# Nanobody swaps against a plasmid stabilization system protein

The target is a plasmid stabilization system protein from Campylobacterales.

Target sequence: MYKIILHKKVIKFINSRNPKDKQKIKEKFELLQNNPYPSNYNIDVKKMRNANGFRLRISDYRFLYDVVEDELIIYMENGDNRGDIY

Starting nanobody, numbered sequentially along the chain: QVQLVESGGGLVQAGGSLRLSCAVSGRISSSSLVGWFRQAPGKEREFVATILWNVGTPLYADSVKGRFTISRDTAKNMVFLQMNSLKIEDTALYYCAVERGLSVVVIDDPENYAYWGQGTQVTVSS

Co-folded model of the target and the binder:
């Protein structure tokens, strides 16, 4: 199971969401911890085209993260509710 | 049990540099964060920098980015904080801390850190 390391700005973003969305984010993060790669069909993950990181989408929210596979670590430094950035 | 001893604090003029060391006795989990926090008189403990123990990936508070560098030596079980371009507002008691081993961790929350040293004083004068 992967460890998620959150920057304070990500937790602030999550905590400012309504209770239903906070619970959905928590559930999707738990699924991410089991498999943070696009092979996990229970979550909407894509590899970023211009970077080594990944993007998790939950409803209108987007979370950007890197994976340190040797340590089973997910680094999540960004989350927002802006539109897609394809 | 993990015990931490900070050293390298002192008095320095603004614009100067100091290097802090943290000696860790005991085992540090490879997935743990080891970080530096600071506390000025009358203020709450503030996150400075943290490092992934095994990989060495650093993370910094915005107020110190570009001026401070965290590093570690896994063979010596030590963490370092190189502080450059010091400002008067950097004056504080600096603590080394080891993260609890949580499955989800907020890097800058002191409650996510289980073990703390006694601190080393850094005083920056004009």

Nothing here was measured in a lab: every structure and every effect on binding is a model's prediction.

## CDR3 and the target's N-terminal strand

How should the L102R candidate rank against the starting design? Prediction: below it.

In the binder's CDR3, L102 makes a backbone hydrogen bond to target K3. With arginine, the complex cannot be modelled reliably. A positive charge beside that lysine may be unwelcome, as may the extra length.

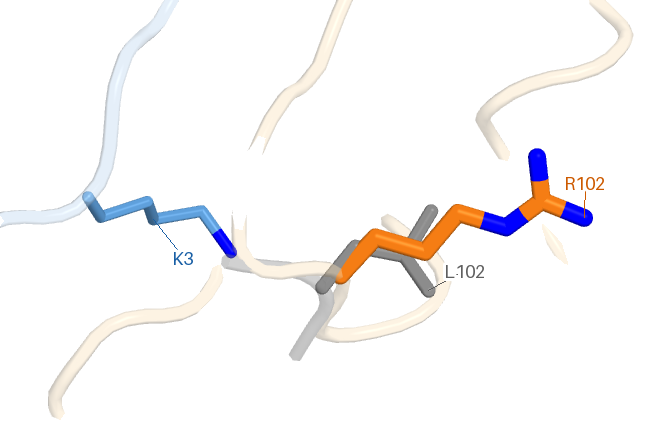
L102R near target K3, with the old side chain gray, the new one orange and target residues blue. Each close-up shows one of several predicted models, with close polar atoms joined by dashes; the text goes by what most predictions agree on, which may be fewer bonds.

What does S103T do to the interaction? Prediction: nothing notable.

Serine and threonine both hydrogen-bond to the backbone of target I4 and to target Q33. These bonds use the binder's main chain, which may be why an added methyl matters little. The start remains the working design.

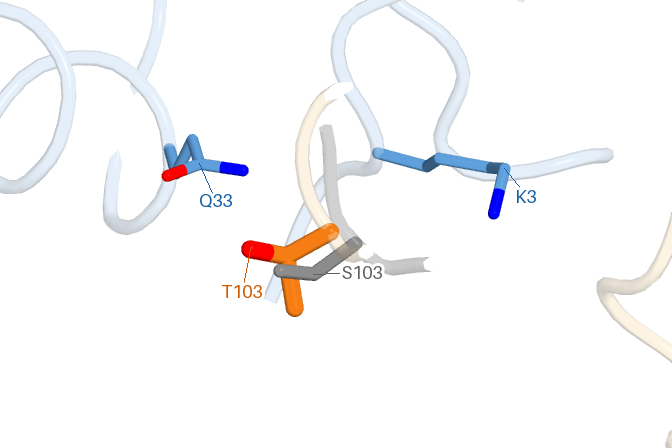
S103T with target K3 and Q33.

Is V105I likely to make the binder stickier? Prediction: no, less sticky.

Binder V105 rests against target K3 and I5 and pairs its backbone with I4 and L6, like a strand joining a sheet. Isoleucine leaves the binding geometry uncertain, which suggests little spare room here. Valine stays.

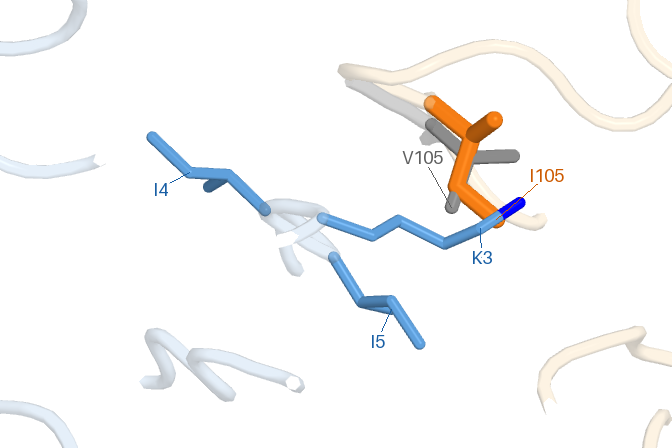
V105I with target K3, I4 and I5.

## CDR2 and the face of the sheet

Would T57Y improve our hit? Prediction: yes, an improvement.

In CDR2, T57 lies against target Y75. Tyrosine instead covers target V68 and I73 and hydrogen-bonds to D66, plausibly pairing a greasy ring with greasy residues and a hydroxyl with an acid. Nearby contacts shift too, with binder L52 leaving target I73 and Y75. T57Y enters the working design.

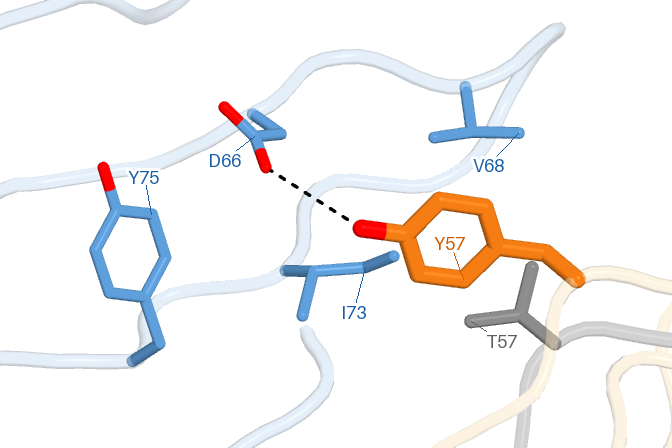
T57Y with target D66, V68, I73 and Y75.

Does N54S gain or lose affinity? Prediction: it loses affinity.

Binder N54 only grazes target D70 and E71, and serine grazes just E71. Meanwhile, binder Y57 and L59 move from target I73 to Y75. That rearrangement may matter, but the contacts offer no clear cause. The swap is set aside.

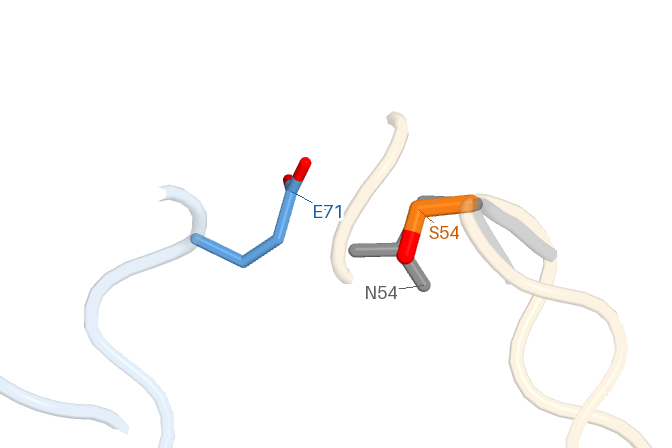
N54S near target E71, with the old binder laid onto the new pose.

## The loops around target residues 3 to 8

Where should L102F rank against the working design? Prediction: below it.

Leucine's backbone bond to target K3 fades to a slight touch with phenylalanine, and binder L52 loses target I5. Like arginine, the ring may be too large to sit comfortably here.

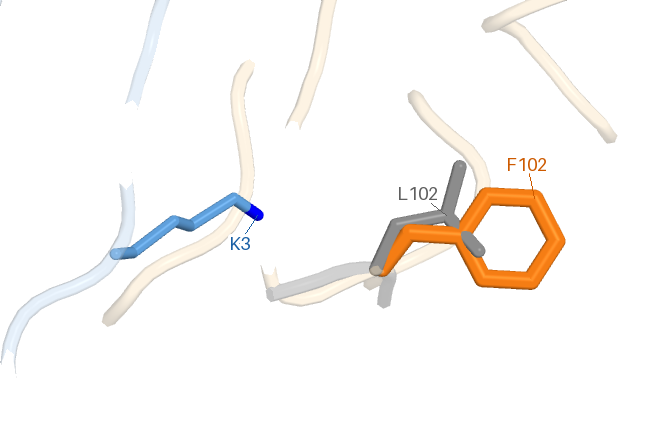
L102F with target K3.

What does S31K+V105W do to the interaction? Prediction: it loosens it greatly.

S31, in CDR1, only brushes target K3 and E71, while binder V105 pairs with the target's strand. No dependable structure emerges for the candidate. Tryptophan could crowd a site that already disfavors isoleucine, and lysine could repel target K3, but their effects cannot be separated.

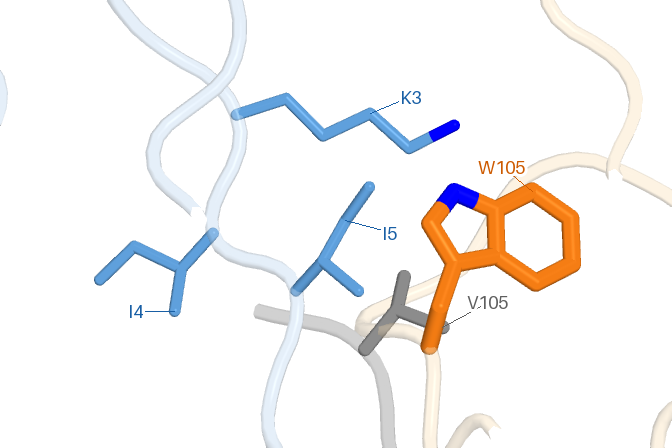
V105W with target K3, I4 and I5.

Is L33R likely to make the binder stickier? Prediction: no, far less sticky.

L33, also in CDR1, makes a hydrophobic contact with target I5. With arginine, the model cannot settle on a binding position. A long, charged side chain probably fits poorly against this nonpolar spot.

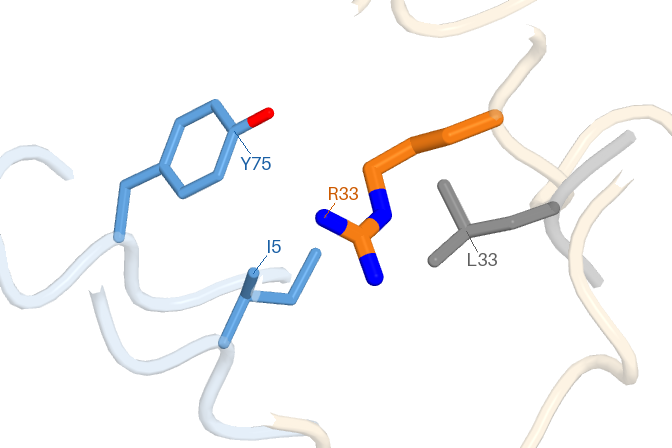
L33R with target I5 and Y75.

Would L52N+I107S give us a better hit? Prediction: no, a major setback.

Binder L52 touches target I5 and E71. Binder I107 lies against I5 and H7 and pairs its backbone with L6. The candidate's placement is uncertain. Both swaps strip hydrophobic cover from target I5, a plausible cause, though neither is tested alone.

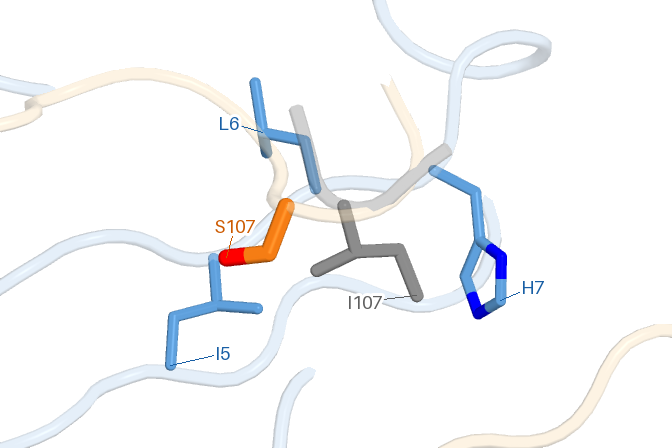
I107S with target I5, L6 and H7, the variant laid onto the earlier design's pose.

Does D108R gain or lose affinity? Prediction: it loses a great deal.

In CDR3, D108 sits against target H7 and K8 and hydrogen-bonds with K8. Arginine yields no trustworthy complex. Trading a short acid for a long base beside a lysine probably turns attraction into repulsion.

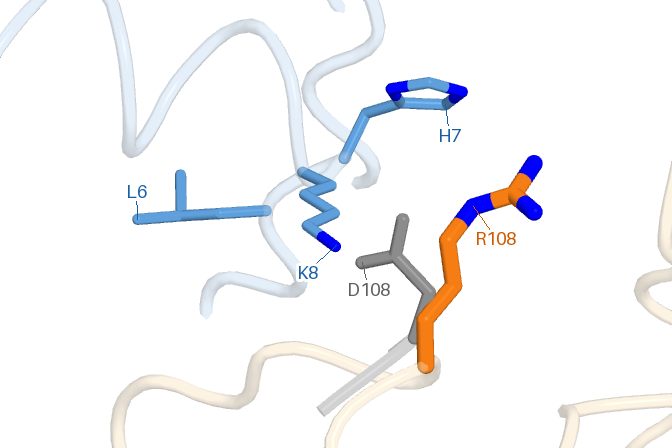
D108R with target L6, H7 and K8.

## Binder positions 57, 33 and 102

How should Y57M rank against the working design? Prediction: about level.

Methionine keeps tyrosine's contact with target V68 but gives up I73 and the hydrogen bond to D66. Binder L52 picks up I73, and N54 and V55 settle against target E71, perhaps compensating. The D66 bond therefore looks dispensable, though the working design keeps Y57.

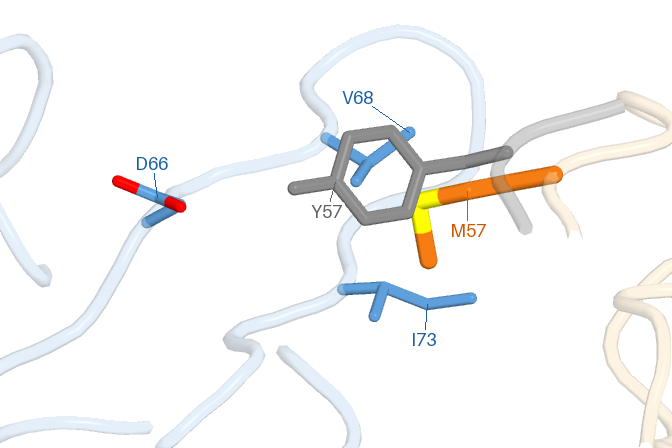
Y57M with target D66, V68 and I73.

What does L33F+Y57L do to the interaction? Prediction: it loosens it sharply.

Beforehand, binder L33 meets target I5, and binder Y57 reaches D66, V68 and I73. The new arrangement is too uncertain to read. Both replacements are hydrophobic, so greasiness alone seems insufficient, but this pair cannot tell us which swap matters.

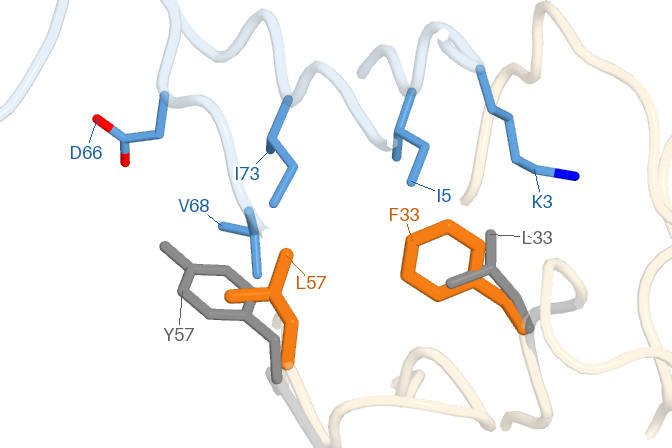
L33F+Y57L with target K3, I5, D66, V68 and I73, the variant laid onto the earlier design's pose.

Is L33F alone likely to make the binder stickier? Prediction: no, less sticky.

Phenylalanine keeps leucine's contact with target I5 and adds K3. Binder V105 gains I5 while L52 loses it, so the ring may disturb a close-fitting cluster. The decline is milder than with L33F+Y57L, suggesting that Y57L adds a cost in that pair.

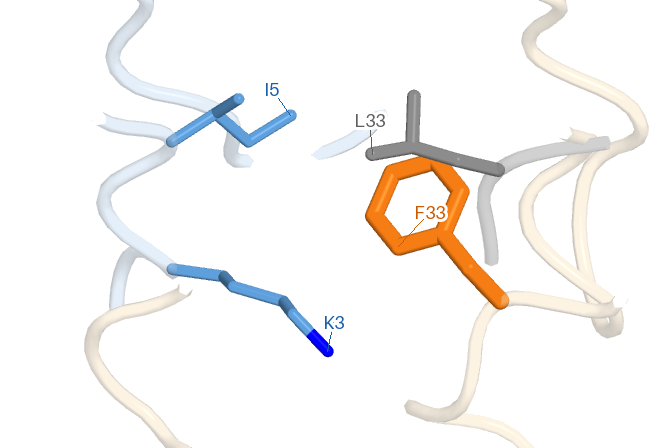
L33F with target K3 and I5.

Would L102Y improve our hit? Prediction: no, a setback.

Tyrosine preserves leucine's backbone bond to target K3, so losing that bond cannot explain every result at this position. Farther off, binder Y57 and L59 lose target I73 while L52 gains it. All three replacements are larger than leucine, making size a reasonable but unproven explanation.

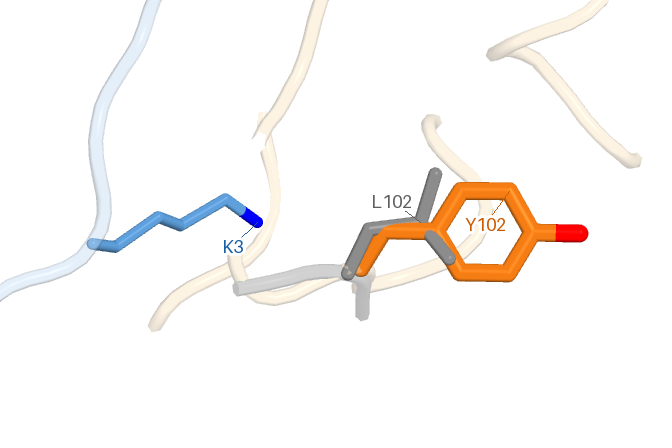
L102Y with target K3.

## Across the sheet, from CDR3 to CDR2

Does I107Y gain or lose affinity? Prediction: it gains affinity.

Tyrosine keeps isoleucine's contacts with target I5 and H7 and its backbone bond to L6. It also presses against target L6 and Y75 and hydrogen-bonds to E77. The ring appears to extend the hydrophobic cover while its hydroxyl finds an acid. CDR2 shifts as well, with Y57 leaving target I73. I107Y joins T57Y in the working design.

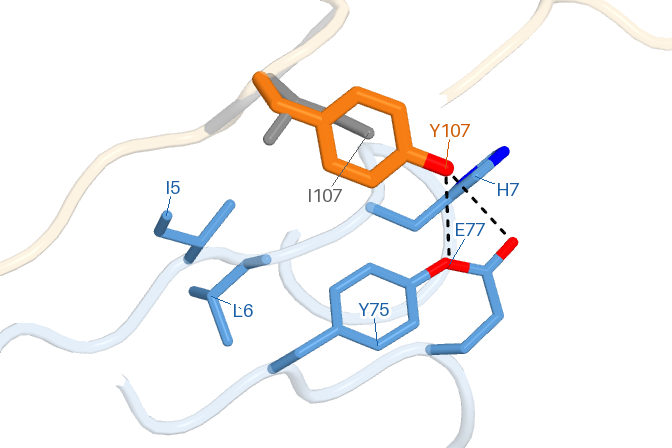
I107Y with target I5, L6, H7, Y75 and E77.

Where should N54S+Y57D rank against this working design? Prediction: above it.

Binder N54 now lies against target E71 and hydrogen-bonds to it, and serine does the same. Binder Y57 now only skims target Y75, and aspartate skims V68 and Y75. These contacts do not explain the gain, and neither swap can claim it alone. N54S fared worse in an earlier design, so its surroundings seem to matter. Both swaps are carried forward.

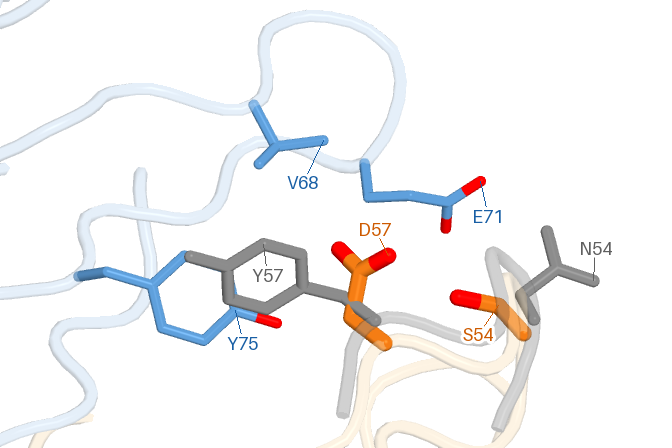
N54S+Y57D with target V68, E71 and Y75.

What does D57T+V105P do to the interaction? Prediction: it loosens it greatly.

Threonine restores the original contact with target Y75, which aspartate hardly reaches. Proline keeps valine's contacts with target K3 and I5 and the backbone bond to L6, but loses the bond to I4. Proline has no backbone NH to donate, so broken strand pairing is a likely cause, though D57T may contribute.

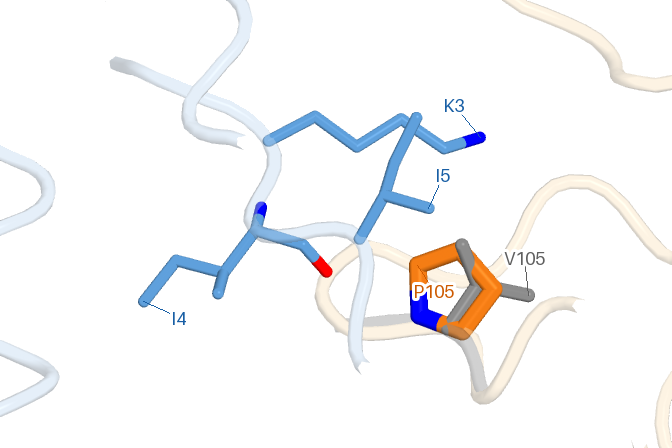
V105P with target K3, I4 and I5.

Is L33V+S103Y likely to make the binder stickier? Prediction: no, far less sticky.

Binder L33 meets target I5, and S103 bonds through its backbone to target I4 and Q33. The candidate cannot be placed with confidence. Valine may fall short of I5, or tyrosine may crowd a site that accepts threonine. The working design stands.

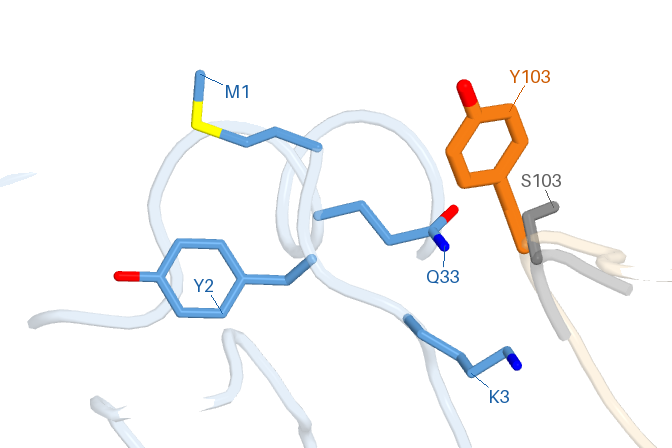
S103Y with target M1, Y2, K3 and Q33.

## What the target asks of a binder

The best design carries N54S+T57D+I107Y relative to the start. It is predicted to bind far better, with a confidently modelled interface.

Final sequence: QVQLVESGGGLVQAGGSLRLSCAVSGRISSSSLVGWFRQAPGKEREFVATILWSVGDPLYADSVKGRFTISRDTAKNMVFLQMNSLKIEDTALYYCAVERGLSVVVYDDPENYAYWGQGTQVTVSS

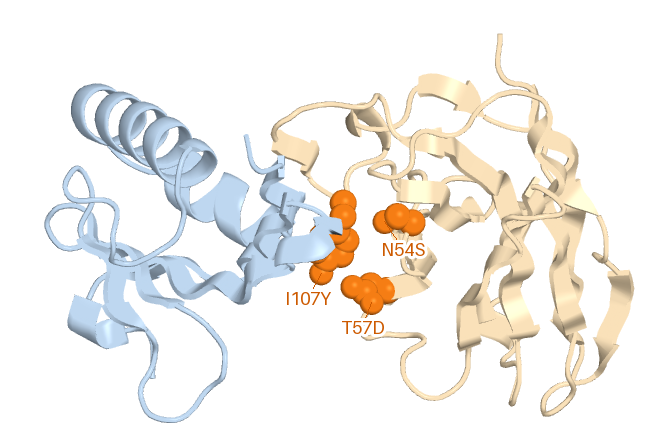
The whole final complex, with the target pale blue, the binder pale orange and side chains that differ from the start as orange spheres.

The predictions favor a CDR3 that runs along target K3 to K8, with binder positions 103, 105 and 107 bonding to the backbone of target I4 and L6. They favor serine or threonine at 103, valine at 105, and tyrosine at 107, where it reaches target E77. Leucine is preferred at 102, and at 33 against target I5. The acidic binder residues E99 and D108 suit target K3 and K8. Binder V104 and V106, never varied, add hydrophobic contacts with target I4, L6 and I11.

In CDR2, the models place L52 on target I73, L59 on Y75, and S54 and V55 on E71. The best residues at 54 and 57 depend on context, with serine and aspartate favored together once Y107 is present.

The predictions argue against arginine at binder positions 33, 102 and 108, and against larger side chains at 33, 102 and 105. On the weaker evidence of paired swaps, they also disfavor proline in the pairing strand and small polar residues over target I5.